Side-chain swaps in a minibinder for Regulator of G-protein signaling 1

The target is Regulator of G-protein signaling 1 from Neopterygii, possibly a single domain of it: NIFSGLAGQIAFREFLKTEYSEENILFWLACEEYKKIKSTPKMISTANKIYTEFVQVEAPKQINIDCGTRENITKNISQPNINSFDNAQKMIYGLLARDCYPRFLKSEIYQSLLRR

The starting binder has 85 residues: GMSPEEREEAIAAARMVLMILKLLRRLVRDQVEELKRRGAEARARGESTGDDEERLRRMLEEQARLIRALAESIEKAERRLARLQ

In silico complex, binder last:
């Protein structure tokens, strides 16, 4: 099973980097963890980290969202709340469902999973 | 054999793979529900032929196989993570 060994895990991550825009997956996962935060100071700190890493125009791992969605997050990042990234997360999930999932179904990784 | 640094890298990699497998499982489950919804709507409108129903059945069977394969891979990844920790 390619997912149970280190070499397979490295190959899977390289596939995602090549085919699926890893930043979109990482953003989505970060948003899931963000919504679990109970501490307001940690929520604010984490929101700013997500914004600078993934959302702002010059973000090093900028995600594929439209201008309107980015502007709405930008307007509200000075007073973030638990729902601050929900619309962007939904948009990214849609991209993953439209692009990542079909390409995964055609990939060697998927075929390996089916060959039991 | 594994150094502490190699172990930490293996743990991080295993956690990332596990999270991605769970995301894929969620995507597949959502696709299954969408296929079921579209099929039910077509049937309710009288717009579903026998060929359409057979195609839907095959698509749902294929997705069910994928869900089972993902569940097995998730279980194996969880066991590996537990062994590393």
């Amino acid at each position: 099973n390619i997912f149970s060994g280190l070499a397979g895990q490295i190959a899977f991550r390289e596939f995602l980097k090549t085919e699926y825009s890893e930043e979109n997956i990482l953003f989505w996962l970060a948003c899931e963890e963000y919504k679990k935060i109970k501490s307001t100071p940690k929520m604010i700190s984490t929101a700013n980290k997500i914004y600078t890493e993934f959302v702002q125009v010059e973000a090093p791992k900028q995600i594929n969202i439209d201008c309107g969605t980015r502007e709405n997050i930008t307007k509200n990042i000075s007073q973030p709340n638990i729902n601050s990234f929900d619309n962007a997360q939904k948009m990214i999930y849609g991209l993953l469902a439209r692009d990542c999932y079909p390409r995964f179904l055609k990939s060697e990784i998927y075929q390996s999973l089916l060959r039991r | 054999g594994m150094s502490p640094e190699e172990r930490e890298e293996a743990i991080a990699a295993a956690r990332m793979v596990l999270m991605i497998l769970k995301l894929l499982r969620r995507l597949v489950r959502d696709q299954v529900e969408e296929l079921k919804r579209r099929g039910a709507e077509a049937r309710a409108r009288g717009e579903s032929t026998g060929d359409d129903e057979e195609r839907l059945r095959r698509m749902l069977e294929e997705q069910a196989r994928l869900i089972r394969a993902l569940a097995e891979s998730i279980e194996k990844a969880e066991r590996r993570l537990a062994r590393l920790q």

The site is a mostly helical surface of the target. It offers aromatic side chains such as Phe12, Trp28, Tyr93 and Tyr101, several leucines, and polar or charged groups including Gln9, Arg13 and Glu33. The binder meets it with two helices, of which helix 1 supplies most of the contacts.

Every structure and binding outcome here comes from computation, with no experimental measurement behind it. Each trial makes one swap in the running best, initially the starting binder, and a swap carries forward only if it improves the prediction.

Trial 1. Q: Binder Leu24, on helix 1, rests against target Phe104. Is Leu24Ala a predicted gain, loss or wash? A: A loss. The variant has no reliably modelled position on the target, so its contacts cannot be read. Alanine probably leaves too little hydrophobic surface where leucine reaches the target.

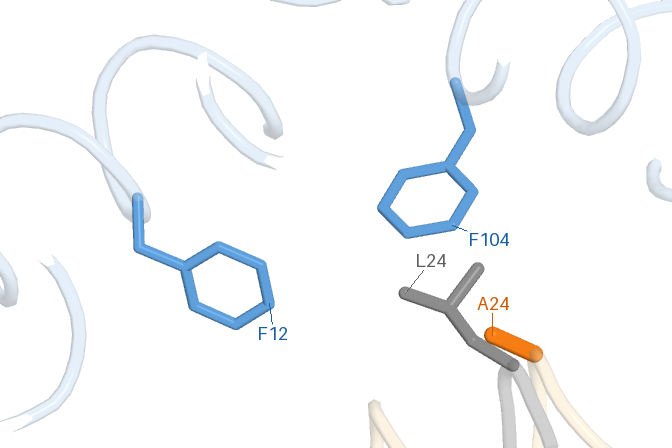
Leu24Ala is shown with the old side chain in gray, the new one in orange, and target Phe12 and Phe104 in blue. Throughout, dashed lines are the polar contacts of just the one model drawn; some don't hold up in repeat predictions, and the text doesn't count them.

Trial 2. Q: Binder Ala14, on helix 1, just grazes target Gln9. Would ordering Ala14Leu be expected to give a better binder? A: No, a worse one. The binder's placement becomes uncertain. Leucine may be too bulky for this spot, but there are no dependable contacts to confirm that.

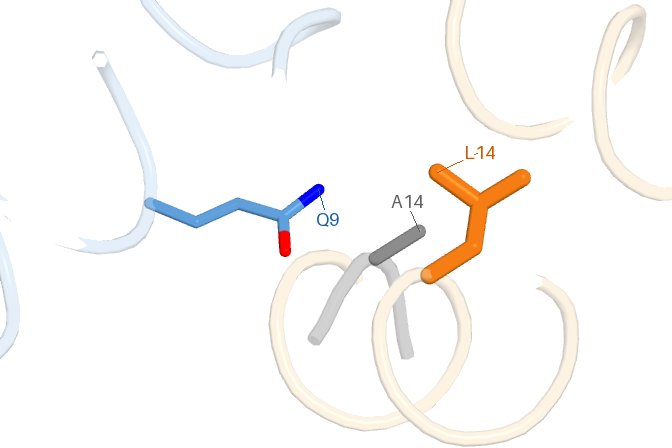
Ala14Leu appears beside target Gln9.

Trial 3. Q: Binder Ala69, on helix 2, touches target Leu113. Does Ala69Trp improve predicted binding? A: No, it is neither better nor worse. Tryptophan keeps that contact and also reaches target Phe3 and Phe104. The contacts do not explain why this extra packing brings no benefit.

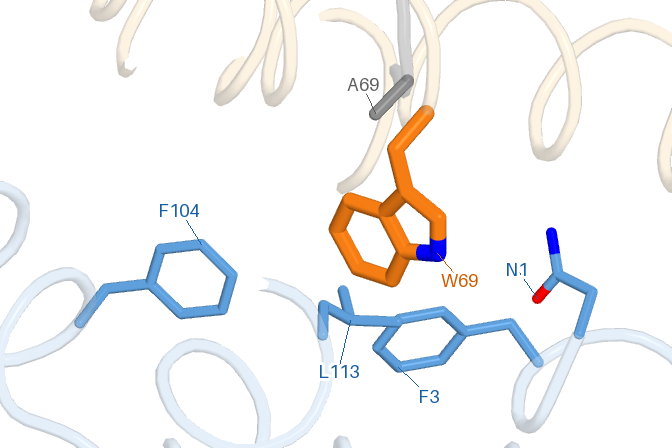
Ala69Trp is drawn with target Asn1, Phe3, Phe104 and Leu113.

Trial 4. Q: Binder Gln31, on helix 1, lies against target Tyr101. Does Gln31Phe raise, lower or preserve predicted binding? A: It raises it greatly, and the variant becomes the running best. Phenylalanine covers target Tyr101, Pro102 and Leu105, a largely nonpolar patch that plausibly suits a ring better than an amide. The binder also shifts: its Ile20 moves from target Phe12 to Gln9 and Arg13, its Leu21 moves from target Phe3 to Gln9, and its Val17 leaves target Phe3.

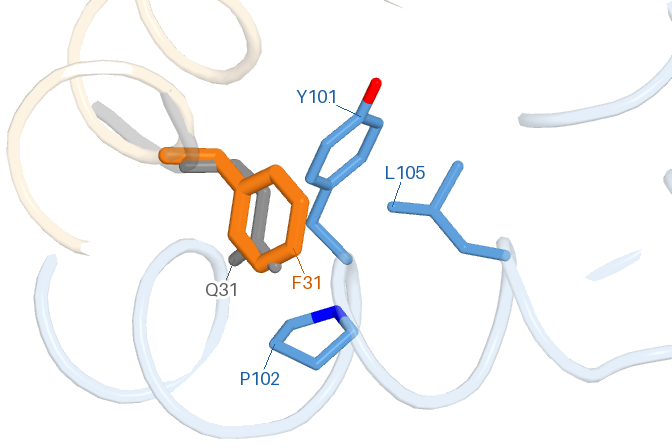
Gln31Phe is shown with target Tyr101, Pro102 and Leu105, with the old binder laid onto the new pose.

Trial 5. Q: Binder Arg26, on helix 1, now leans on target Trp28 and Tyr93. Does Arg26Leu show higher predicted affinity than the running best? A: No, the two are comparable. Leucine touches both rings, its backbone hydrogen-bonds to target Tyr93, and binder Leu27 picks up target Tyr101. Leucine can apparently stand in for the hydrocarbon stem of arginine, suggesting that the charge matters little here.

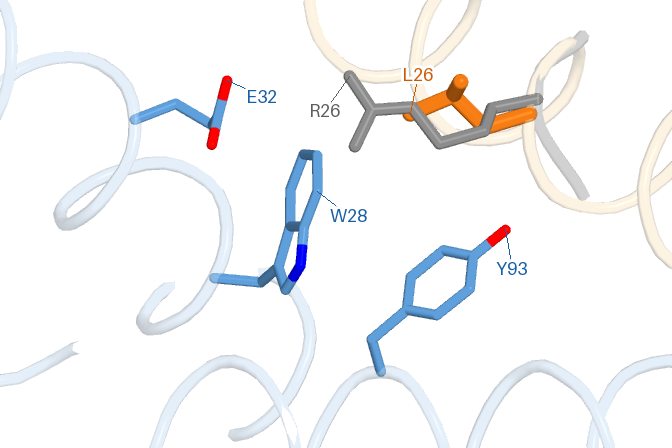
Arg26Leu appears with target Trp28, Glu32 and Tyr93.

Trial 6. Q: Binder Val28, on helix 1, presses against target Tyr101. Is Val28Ala a computed gain, loss or wash? A: A gain, so it joins Gln31Phe in the running best. Alanine only brushes the tyrosine, while neighboring binder Leu27 gains contact with it. Removing the branched side chain may let the helix settle more comfortably against that ring, and alanine also generally favors helices more than valine does.

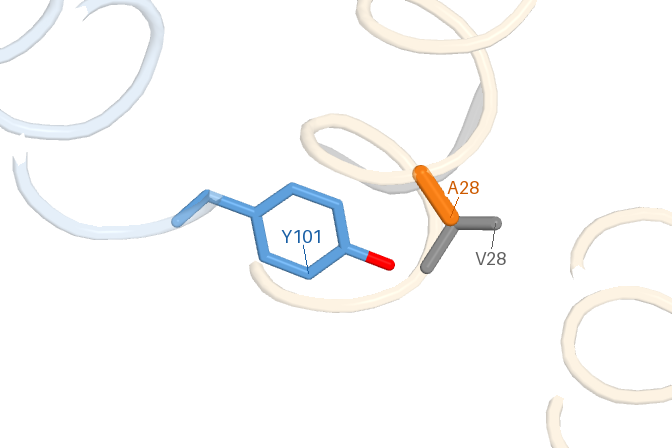
Val28Ala is drawn next to target Tyr101.

Trial 7. Q: In the current pose, binder Leu24 contacts target Phe12 and Tyr101. Would ordering Leu24Ala on this background be expected to give a better binder? A: No, a worse one. Alanine makes no lasting contact. Binder Leu70 and Ser73 pick up target Phe3, but binder Ile20, Leu27 and Glu62 lose interactions with target Gln9, Phe12 and Tyr110, respectively. In both backgrounds, leucine's length seems necessary to reach the target's aromatic rings.

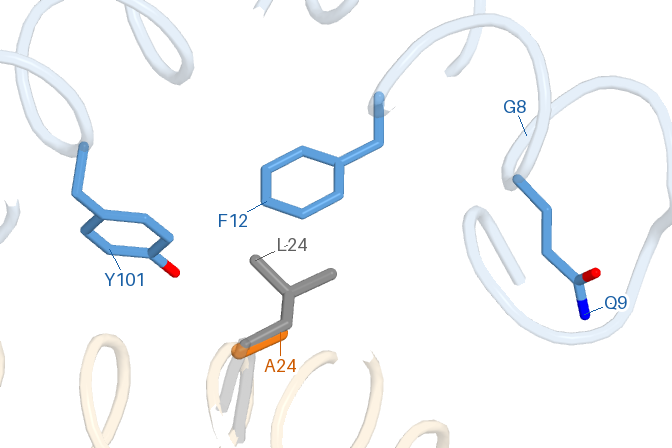
Leu24Ala is shown with target Gly8, Gln9, Phe12 and Tyr101.

Trial 8. Q: Binder Met19, on helix 1, lies along target Leu29 and Glu33. Does Met19Arg represent an improvement in modelled binding? A: No, binding is predicted to stay about level. Arginine keeps both contacts and forms a salt bridge with the glutamate. The cost of drawing charged groups out of water may cancel their attraction.

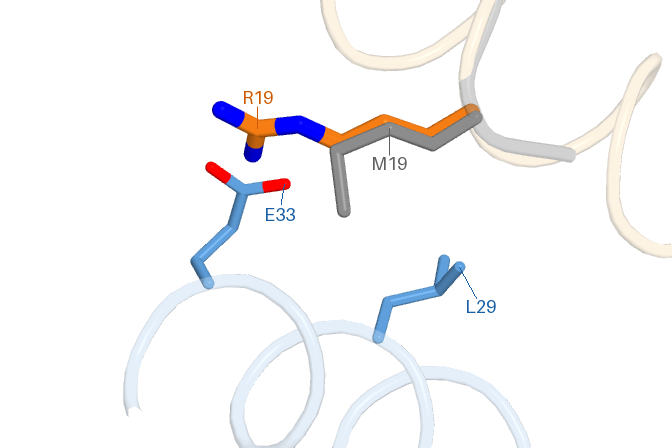
Met19Arg appears alongside target Leu29 and Glu33.

Trial 9. Q: Binder Val17, on helix 1, makes only glancing contact with target Leu6, Gln9 and Arg13. Does Val17Ala raise, lower or preserve predicted binding? A: It preserves it. Alanine skims target Gln9 alone. The valine probably contributes so little that trimming it costs almost nothing.

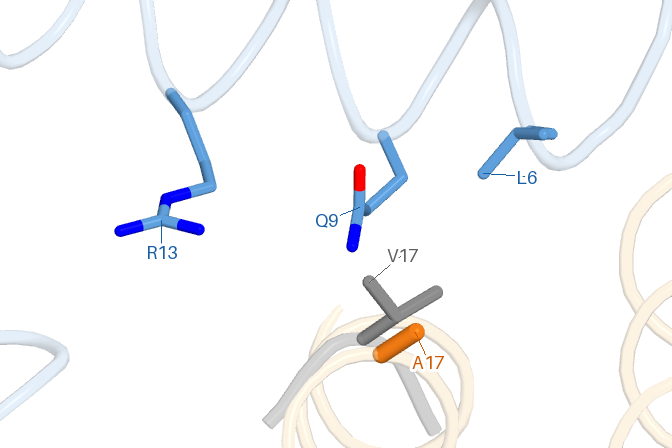
Val17Ala is drawn with target Leu6, Gln9 and Arg13.

Trial 10. Q: Binder Val17 remains in place, lightly touching the same target residues. Does Val17Tyr enhance predicted affinity over the running best? A: No, it is comparable. Tyrosine settles on target Gln9, and binder Glu72 gains a hydrogen bond to target Asn1. Meanwhile binder Leu21, Leu27 and Ala69 part from target Gln9, Phe12 and Ser4, respectively. The gains and losses may offset one another, leaving this position tolerant of both small and large side chains.

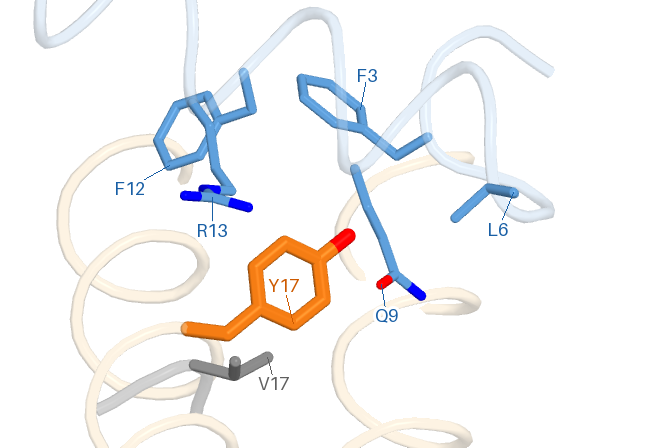
Val17Tyr is shown among target Phe3, Leu6, Gln9, Phe12 and Arg13.

Trial 11. Q: Binder Arg15, on helix 1, forms a salt bridge with target Glu33. Is Arg15Lys a predicted gain, loss or wash? A: A wash. Lysine keeps the charge but holds no consistent contact, and binder Glu62 loses its hydrogen bond to target Tyr110. Neither lost interaction appears to be essential.

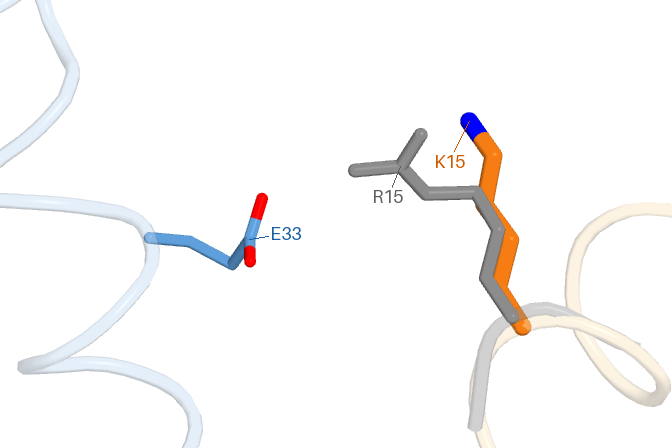
Arg15Lys appears with target Glu33.

Trial 12. Q: Binder Leu23, on helix 1, sits against target Ile25, Trp28 and Tyr93. Would ordering Leu23Gly be expected to give a better binder? A: No, a far worse one. No trustworthy arrangement of the complex emerges. Glycine removes the side chain from a hydrophobic cluster and tends to loosen helices, and either effect could account for the drop.

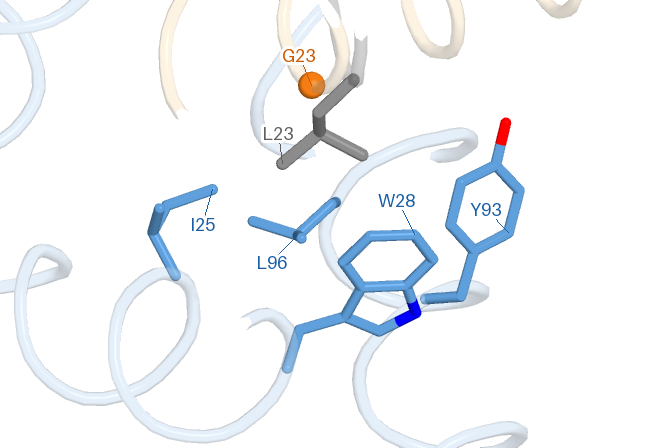
Leu23Gly is shown with target Ile25, Trp28, Tyr93 and Leu96, with the variant laid onto the earlier design's pose.

Trial 13. Q: Binder Arg43, farther along helix 1, has no persistent contact with the target. Does Arg43Ala improve predicted binding? A: No, it is neither better nor worse. Alanine does not engage the target either, so the position is probably too remote to matter much.

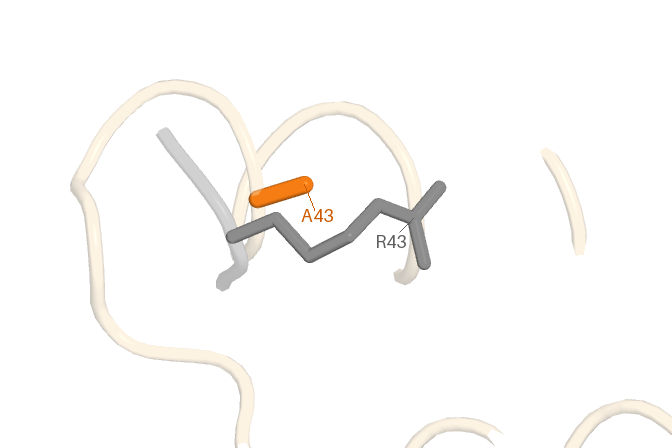
Arg43Ala is shown with no target residue close enough to draw.

Trial 14. Q: Binder Ala28 lightly brushes target Tyr101. Does Ala28Gly raise, lower or preserve computed binding? A: It preserves it. Glycine stays at the edge of the ring, while binder Ile20 gains target Leu29 and binder Leu24 gains target Gln9. Since glycine does as well as alanine despite being a poor helix former, small size looks like the better explanation for the gain from Val28Ala.

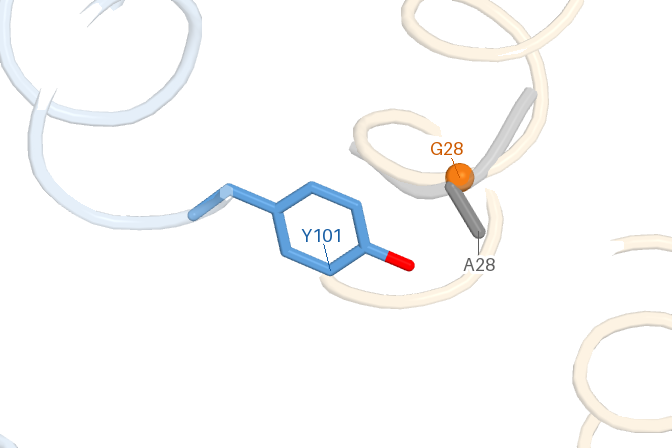
Ala28Gly is drawn beside target Tyr101.

Trial 15. Q: Binder Phe31 spans target Tyr101, Pro102 and Leu105. Does Phe31Ile show enhanced predicted affinity over the running best? A: No, it is sharply diminished. Isoleucine retains only the tyrosine. The binder shifts and resumes some starting contacts, with its Ile20, Leu21 and Leu24 on target Phe12, Phe3 and Phe104, respectively. Both glutamine and isoleucine fall well short of phenylalanine, which suggests that the ring's reach and flat shape matter beyond hydrophobicity alone.

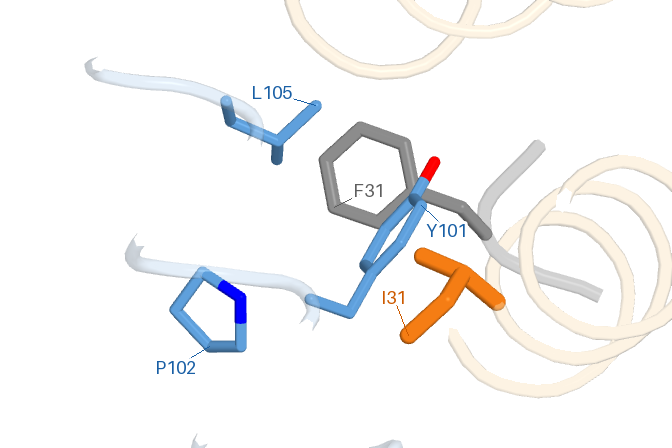
Phe31Ile appears with target Tyr101, Pro102 and Leu105.

Trial 16. Q: Binder Gln63, on helix 2, hydrogen-bonds to target Tyr101. Is Gln63Tyr a modelled gain, loss or wash? A: A large loss. The new ring contacts target Tyr101 and Leu105, but the hydrogen bond disappears and the binder moves. Its Ile20 trades target Gln9 and Arg13 for Phe12, its Leu21 leaves target Gln9, and its Ala28 and Leu66 meet target Tyr101 and Tyr110, respectively. The bulkier residue probably sacrifices a well-placed polar interaction and pushes the binder into a poorer fit.

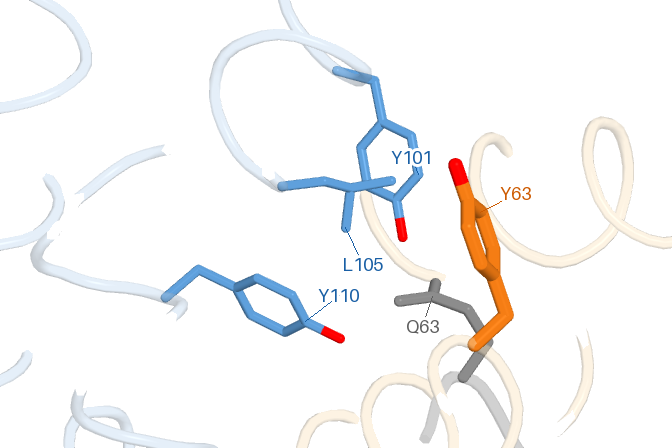
Gln63Tyr is shown with target Tyr101, Leu105 and Tyr110.

Trial 17. Q: Binder Ile20, on helix 1, rests on target Gln9 and Arg13. Would ordering Ile20Glu be expected to give a better binder? A: Yes, and it is carried into the running best. Glutamate forms a salt bridge with target Arg13, hydrogen-bonds to Gln9, and lies against Gln9 and Leu29. Binder Met16 also gains target Leu29, and binder Leu24 gains target Gly8 and Gln9. The likely reason is that a carboxylate can pair with polar neighbors that isoleucine can only cover.

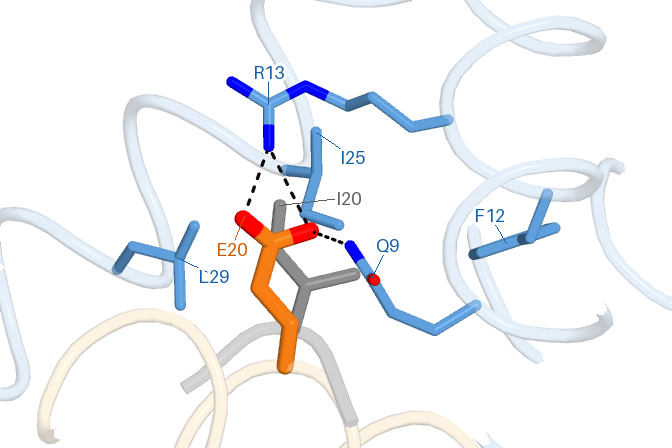
Ile20Glu is drawn with target Gln9, Phe12, Arg13, Ile25 and Leu29.

Trial 18. Q: Binder Leu23 still nestles against target Ile25, Trp28 and Tyr93. Does Leu23Phe represent an improvement in predicted binding? A: No, it comes out about even, so leucine stays. Phenylalanine keeps those partners and adds target Phe12 and Leu96, while binder Met16 loses target Leu29. The pocket seems to accept either large hydrophobic residue, with leucine already filling it adequately.

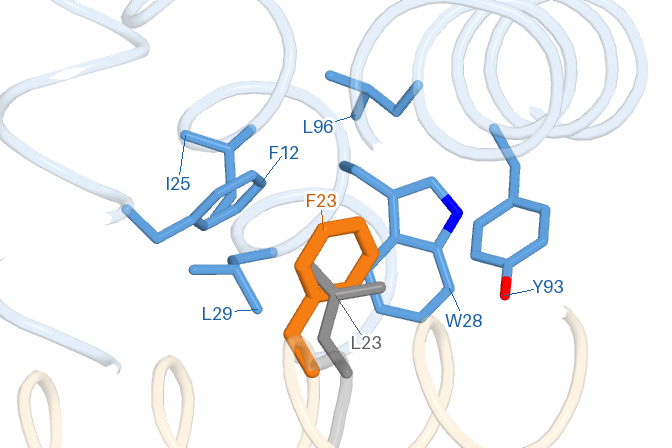
Leu23Phe appears among target Phe12, Ile25, Trp28, Leu29, Tyr93 and Leu96.

The overall best design carries Gln31Phe, Val28Ala and Ile20Glu. It is predicted to bind far better than the starting binder, and its interface is modelled with confidence.

Its sequence is: GMSPEEREEAIAAARMVLMELKLLRRLARDFVEELKRRGAEARARGESTGDDEERLRRMLEEQARLIRALAESIEKAERRLARLQ

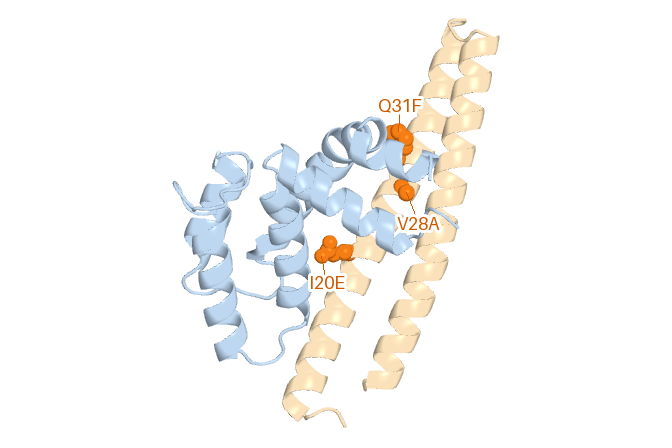
The whole final complex is shown with the target in pale blue, the binder in pale orange, and the side chains that differ from the start as orange spheres.

For this target, the predictions favor a hydrophobic stripe along binder helix 1. It has leucine or phenylalanine at position 23 against target Ile25, Trp28 and Tyr93, leucine at 24 against target Phe12 and Tyr101, and phenylalanine at 31 across target Tyr101, Pro102 and Leu105. Binder Leu27 also packs broadly in this stripe, although no swap tests it. Beside it, position 28 does best with a small residue, alanine or glycine.

Around the stripe, the predictions favor specific polar partners: glutamate at binder position 20 for target Gln9 and Arg13, and glutamine at binder position 63 for target Tyr101. Binder positions 15, 17, 19, 26, 43 and 69 tolerate the swaps tried without a predicted benefit, even where contacts are added. The changes to avoid in the binder, by these predictions, are stripping back side chain 23 or 24, replacing the ring at 31 with glutamine or isoleucine, and adding bulk with leucine at 14, valine at 28 or tyrosine at 63.